Scientist: The binder covers a patch of ClpS, the Clp protease adapter from Actinomycetes, where helices meet neighboring loops.

The target sequence is MVSQSAQNLPVASESAPGTSPETTPSADVGLLDRPAEDNPWRVIVWNDPVNLMSYVTYVFRAHFHYSQDKARTLMMAVHQEGRATVFTGGREDAERHTSAMHGYGLWATFERDGG

The starting minibinder is SEAEYRQEVGLEFLEDFREFAEAYVKRLGDRLSPEARRIADQAFEAIENRDALKFVEKFEEFKAAAN

Predicted starting complex, target first:
């Protein structure tokens, strides 16, 4: 089993400057983390040849409550394209979902969308 | 409950799980360690008991033991 902590550094201490709309950061945001409250976070599941396609489909249905069609579409993207974005939303939710995918034995990371 | 939902969904996948587990064990054949074979037997027992959540738990243990 290989550690995945080094592969998924989803948040730099600072993002590149851009046209991100930033009004008021949330209280207690990290000192080095530039708030980008309007940019959602994505959870990405990566292809892993040991997991069967129906198991991956099951996980997406069981965890995210996705329809069979949506779960299968995401699973096909994992296998055909090597990865799929399976969730987009807030940072805390994305981190929680990534941990859940690891609990199911899937290879997953999360990162800020629009980067 | 969430556990009940996940079990209900998993029941739709039991035949797929069985086919995969059988193929995986057959491919490894005599190369399965005794520990991995014991865990595989537990995963098959979960399928026989129609316990999708237990299958998922044992499948993860099996993958770790099978390398």
């Amino acid at each position: 089993m290989v550690s995945q902590s080094a592969q998924n550094l989803p948040v730099a201490s600072e993002s590149a400057p851009g046209t991100s709309p930033e009004t008021t950061p949330s209280a207690d945001v990290g000192l080095l983390d530039r708030p980008a409250e309007d940019n959602p976070w994505r959870v990405i599941v990566w292809n892993d040849p040991v997991n069967l396609m129906s198991y991956v489909t099951y996980v997406f249905r069981a965890h995210f409550h996705y329809s069979q069609d949506k779960a299968r579409t995401l699973m096909m993207a994992v296998h055909q394209e090597g990865r799929a974005t399976v969730f987009t939303g807030g940072r805390e939710d994305a981190e929680r979902h990534t941990s859940a995918m690891h609990g199911y034995g899937l290879w997953a990371t999360f990162e800020r969308d629009g980067g | 409950s969430e556990a009940e939902y996940r079990q209900e969904v998993g029941l739709e996948f039991l035949e797929d799980f069985r086919e995969f587990a059988e193929a995986y064990v057959k491919r490894l054949g005599d190369r399965l360690s005794p520990e991995a074979r014991r865990i595989a037997d537990q995963a098959f027992e979960a399928i026989e008991n129609r316990d999708a959540l237990k299958f998922v738990e044992k499948f993860e243990e099996f993958k770790a033991a099978a390398n």

How do they fit together?

Colleague: The binder's first helix runs past target Leu52, Ser54, Tyr58 and Arg61, while its third meets target Asn51, Tyr55 and Tyr104. All structures are predicted, and each effect reflects a computed assessment of the interface, not a measurement.

Scientist: What does E12Y/F59N do? Binder Glu12 forms a salt bridge with target Arg61, while Phe59 has no steady partner.

Colleague: It ranks far below the start, with no reliable pose. Losing the bridge or a hydrophobic ring could be responsible.

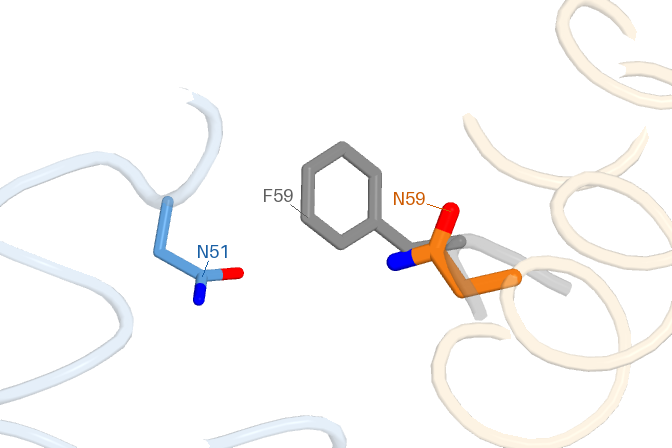
F59N on the earlier pose near target Asn51, with the old side chain gray, the new orange and target residues blue. Only one of the repeated predictions is pictured each time, with dashes for its possible hydrogen bonds; the text goes by what most predictions agree on, which may be fewer bonds.

Scientist: And E12K/D16T, changing that glutamate and the aspartate resting against target Ser54?

Colleague: Computed binding drops steeply, and placement is uncertain. Lysine might repel target Arg61, though neither change is isolated. The start remains the running best.

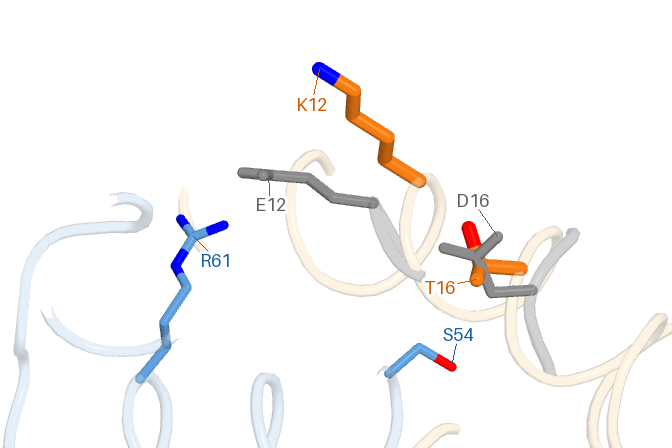
E12K/D16T on the earlier pose, with target Ser54 and Arg61.

Scientist: What about F13Y/F20D? In the first helix, Phe13 touches target Ser54, Thr57, Tyr58 and Arg61, and Phe20 touches target Leu52.

Colleague: This variant outperforms the start in silico and is carried forward. Tyr13 hydrogen-bonds to target Gln68, and Asp20 to the backbone and side chain of target Ser54. Binder Tyr24 and Phe59 also settle against target Leu52. Either change could contribute.

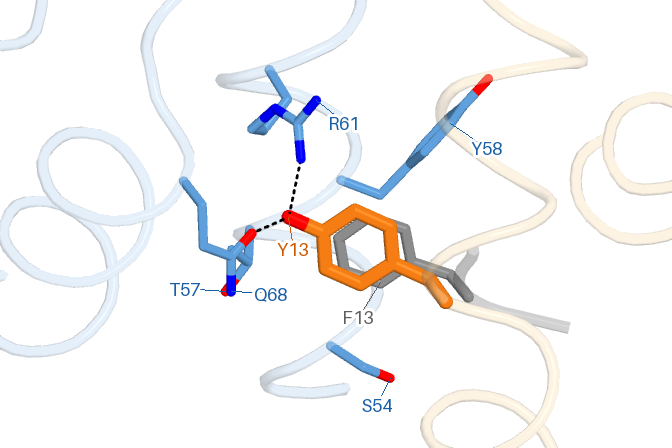
F13Y among target Ser54, Thr57, Tyr58, Arg61 and Gln68.

Scientist: Binder Ala21 only grazes target Leu52. How does A21L fare?

Colleague: It is predicted to boost binding and joins the running best. Leu21 packs against target Leu52, probably filling space that alanine leaves open.

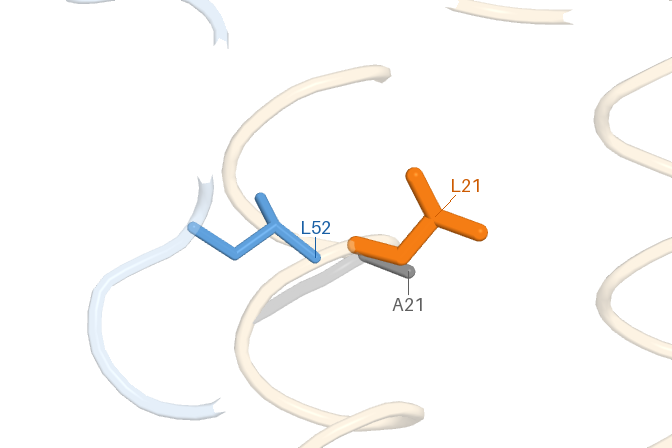
A21L beside target Leu52.

Scientist: And L21I, at that same contact?

Colleague: It ranks lower, so leucine stays. Isoleucine scarcely reaches target Leu52, suggesting that shape matters as well as hydrophobicity.

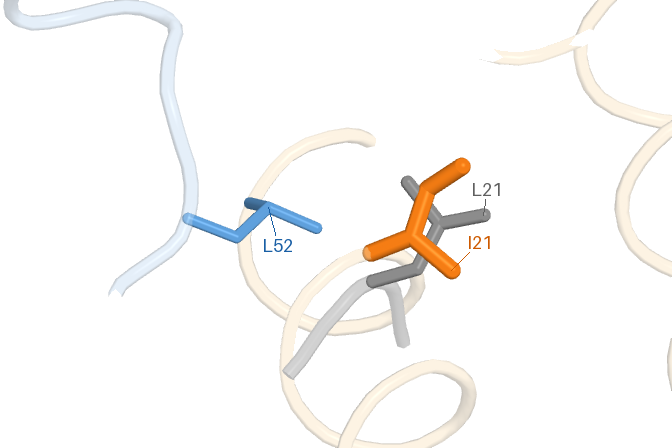
L21I beside target Leu52.

Scientist: What of Y24I/F59Y? Tyr24 lies against target Val50 and Leu52, and Phe59 against target Leu52 and Tyr55.

Colleague: The pair underperforms in silico. Both positions keep those partners, and Tyr59 adds hydrogen bonds to the target backbone at Val50 and Leu52. However, binder Lys63 loses contacts with target Asn51 and Tyr104, and the smaller Ile24 may cover the loop less well.

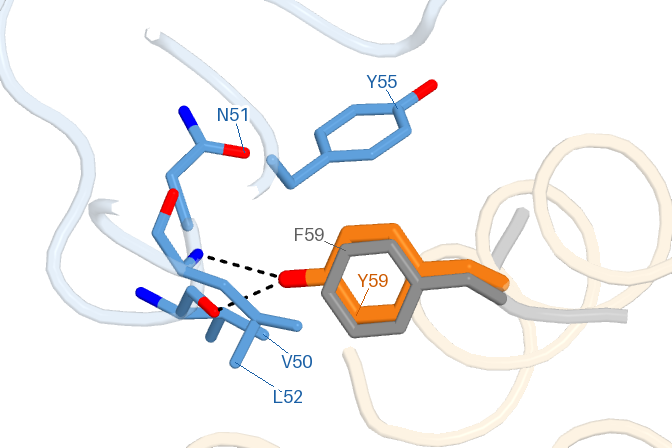
F59Y with target Val50, Asn51, Leu52 and Tyr55.

Scientist: Binder Arg27 makes no lasting target contact. What happens with R27K?

Colleague: The ranking holds steady. Lysine keeps the charge and likewise stays off the interface.

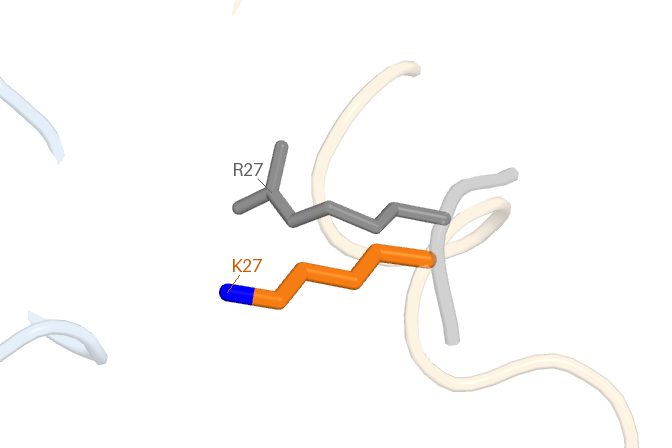
R27K, with no target residue close enough to draw.

Scientist: And D20N, where the aspartate touches target Leu52 and hydrogen-bonds to Ser54?

Colleague: Computed binding goes down sharply, leaving no dependable pose. Asparagine is similar in size but neutral, so the carboxylate probably matters. Negative charge often suits the exposed backbone amides at a helix's beginning, where target Ser54 sits.

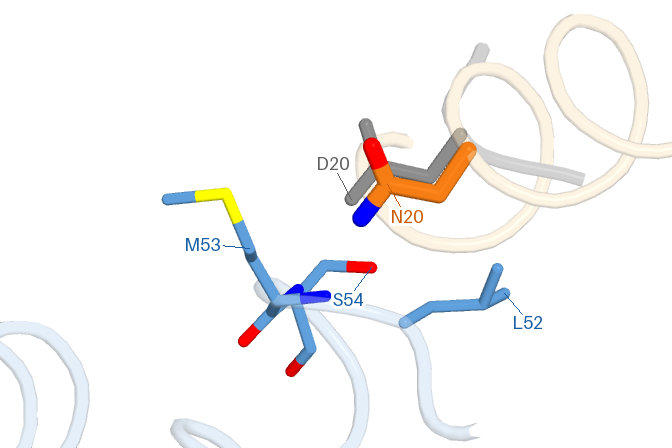
D20N on the earlier pose, with target Leu52, Met53 and Ser54.

Scientist: Binder Tyr5 contacts target Ala62, His65 and the Arg61 backbone. How about Y5L?

Colleague: It scores about level. Leucine merely brushes target His65, so the tyrosine's contacts seem dispensable. Ties like this are not carried forward.

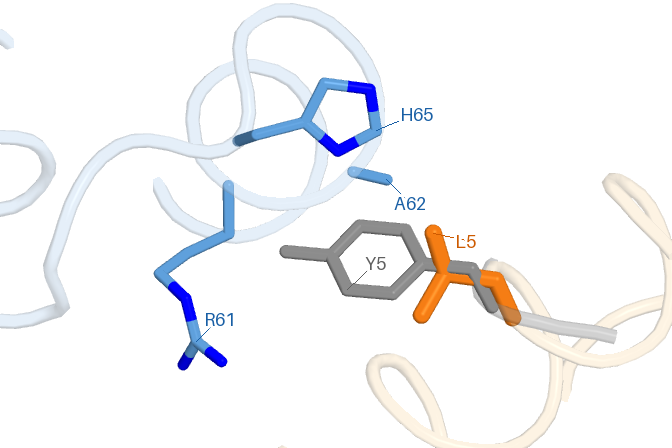
Y5L near target Arg61, Ala62 and His65.

Scientist: What does Y13Q do, replacing the ring against target Thr57, Tyr58 and Arg61?

Colleague: Predicted binding is essentially unchanged. Glutamine hydrogen-bonds to the backbone of target Ser54, perhaps offsetting the lost packing.

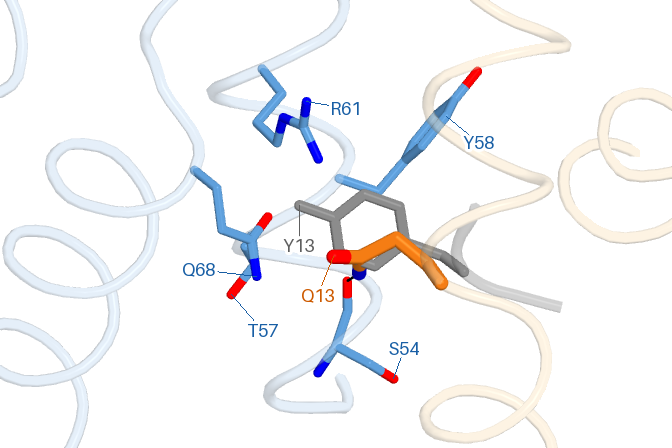
Y13Q among target Ser54, Thr57, Tyr58, Arg61 and Gln68.

Scientist: And D16E/F59Y? Asp16 now skims target Ser54, while Phe59 rests on target Leu52 and Tyr55.

Colleague: It roughly ties the running best. Glu16 forms a salt bridge with target Arg72, and Tyr59 again bonds to the loop backbone. That hints that Y24I causes the earlier decline, unless Glu16 masks a cost of Tyr59.

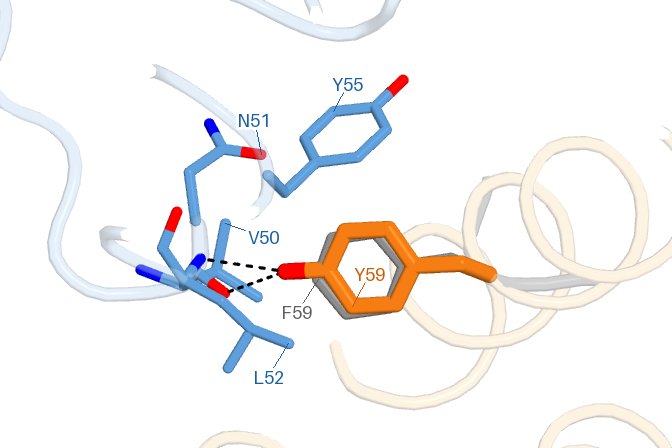
F59Y beside target Val50, Asn51, Leu52 and Tyr55.

Scientist: How does E2D/E60V compare? Glu2 hydrogen-bonds to target His65; Glu60, in the third helix, bonds to target Tyr55 and touches Tyr104.

Colleague: It scores above the running best and replaces it. Asp2 has no steady contact, Val60 packs against target Tyr104, and binder Phe62 meets target Val50. Binder Lys63 gains a salt bridge with target Asp48. Removing an acid beside the target's tyrosines may help, but the changes are not separated.

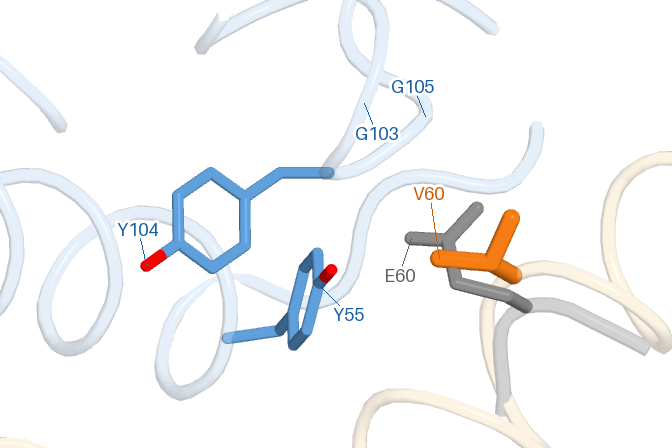
E60V with target Tyr55, Gly103, Tyr104 and Gly105.

Scientist: What about F59I/V60Y, changing the ring on target Leu52 and Tyr55 and the valine on target Tyr104?

Colleague: Computed binding hardly moves. Ile59 keeps both partners, while Tyr60 shifts to target Gly103 and Gly105. New contacts from binder Lys63 may balance the packing that Asp20 and Leu21 lose.

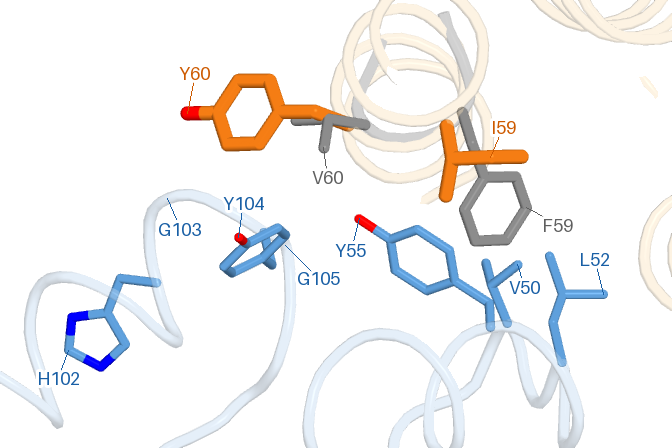
F59I/V60Y near target Leu52, Tyr55, Gly103, Tyr104 and Gly105.

Scientist: And D16E/N67Q? Here Asp16 hydrogen-bonds through its backbone to target Ser54, and the terminal Asn67 grazes target Val50.

Colleague: It ranks about the same. Glu16 only brushes that serine and Gln67 has no stable partner, suggesting both positions are peripheral.

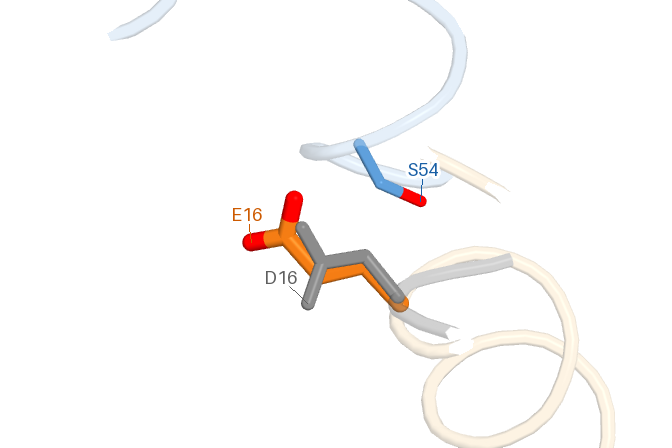
D16E beside target Ser54.

Scientist: What happens with Y13F/V60K? Tyr13 packs along the target helix and bonds to its Gln68; Val60 touches target Tyr104.

Colleague: No clear difference is predicted. Phe13 keeps the packing without that bond, while Lys60 lies against target Tyr104 and bonds to the Gly103 backbone. The hydroxyl of Tyr13 thus looks optional.

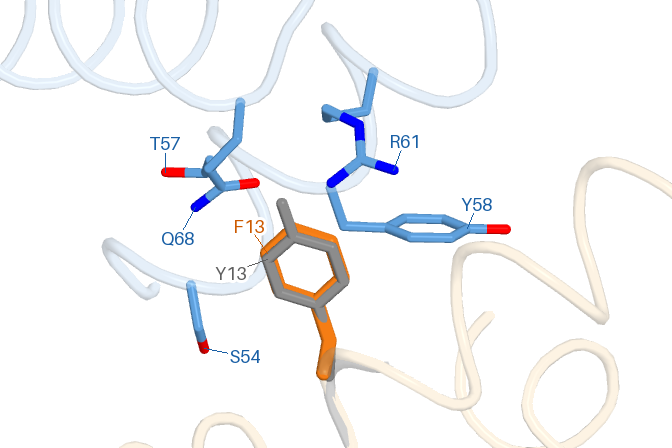
Y13F among target Ser54, Thr57, Tyr58, Arg61 and Gln68.

Scientist: Binder Tyr5 still leans on target Ala62 and His65. And Y5N?

Colleague: It scores alongside the running best. Asparagine hydrogen-bonds to the backbone of target Ala62, and the position again appears tolerant.

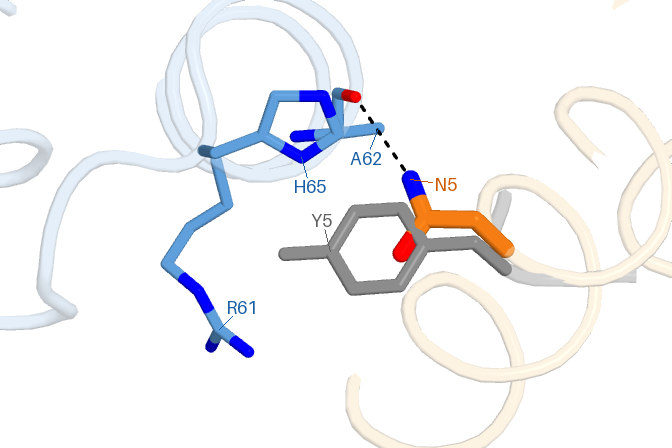
Y5N near target Arg61, Ala62 and His65.

Scientist: How about R6P/D20Y? Arg6 contacts target Tyr58 and Ala62, and Asp20 holds target Leu52 and Ser54.

Colleague: The pair is predicted to diminish binding greatly. Pro6 keeps its position's contacts, while Tyr20 touches target Leu52 without bonding to Ser54. That loss fits the D20N result, although proline could also disturb the binder's helix.

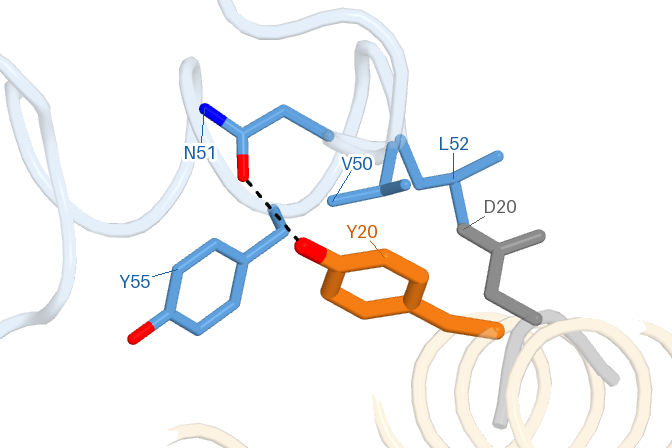
D20Y with the old binder laid onto the new pose, near target Val50, Asn51, Leu52 and Tyr55.

Scientist: Which design ranks highest overall?

Colleague: The one carrying E2D/F13Y/F20D/A21L/E60V, which scores far above the start and has a confidently predicted interface.

Its sequence is SDAEYRQEVGLEYLEDFREDLEAYVKRLGDRLSPEARRIADQAFEAIENRDALKFVEKFVEFKAAAN

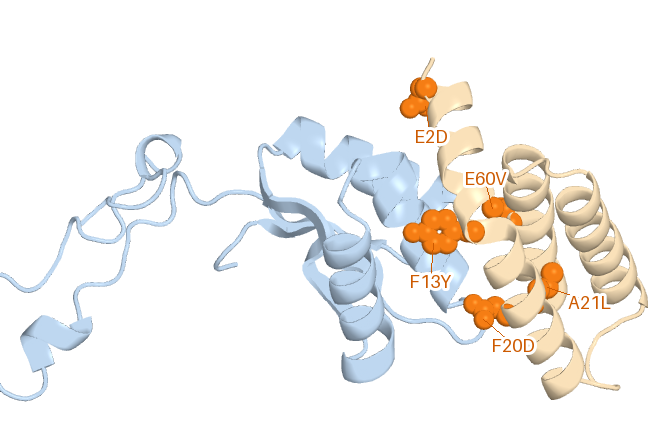
The whole complex, with the target pale blue, the binder pale orange and side chains differing from the start as orange spheres.

Scientist: So what does this target want from a binder?

Colleague: The predictions most clearly favor aspartate at binder position 20, bonding to target Ser54, and leucine at 21, against target Leu52. Binder Tyr24, Phe59 and Phe62 extend the hydrophobic cover over that loop. Binder Phe17 and Val56 pack against target Tyr55 and Tyr58, and binder Lys63 pairs with target Asp48, though these three binder positions are never varied.

On the weaker evidence of paired changes, the predictions favor glutamate at 12 facing target Arg61, a hydrophobic residue at 59, and valine, tyrosine or lysine over glutamate at 60. Positions 5, 13 and 27 tolerate the substitutions tried. The predictions argue against asparagine at 20 and alanine or isoleucine at 21, and less certainly against tyrosine at 20 or isoleucine at 24.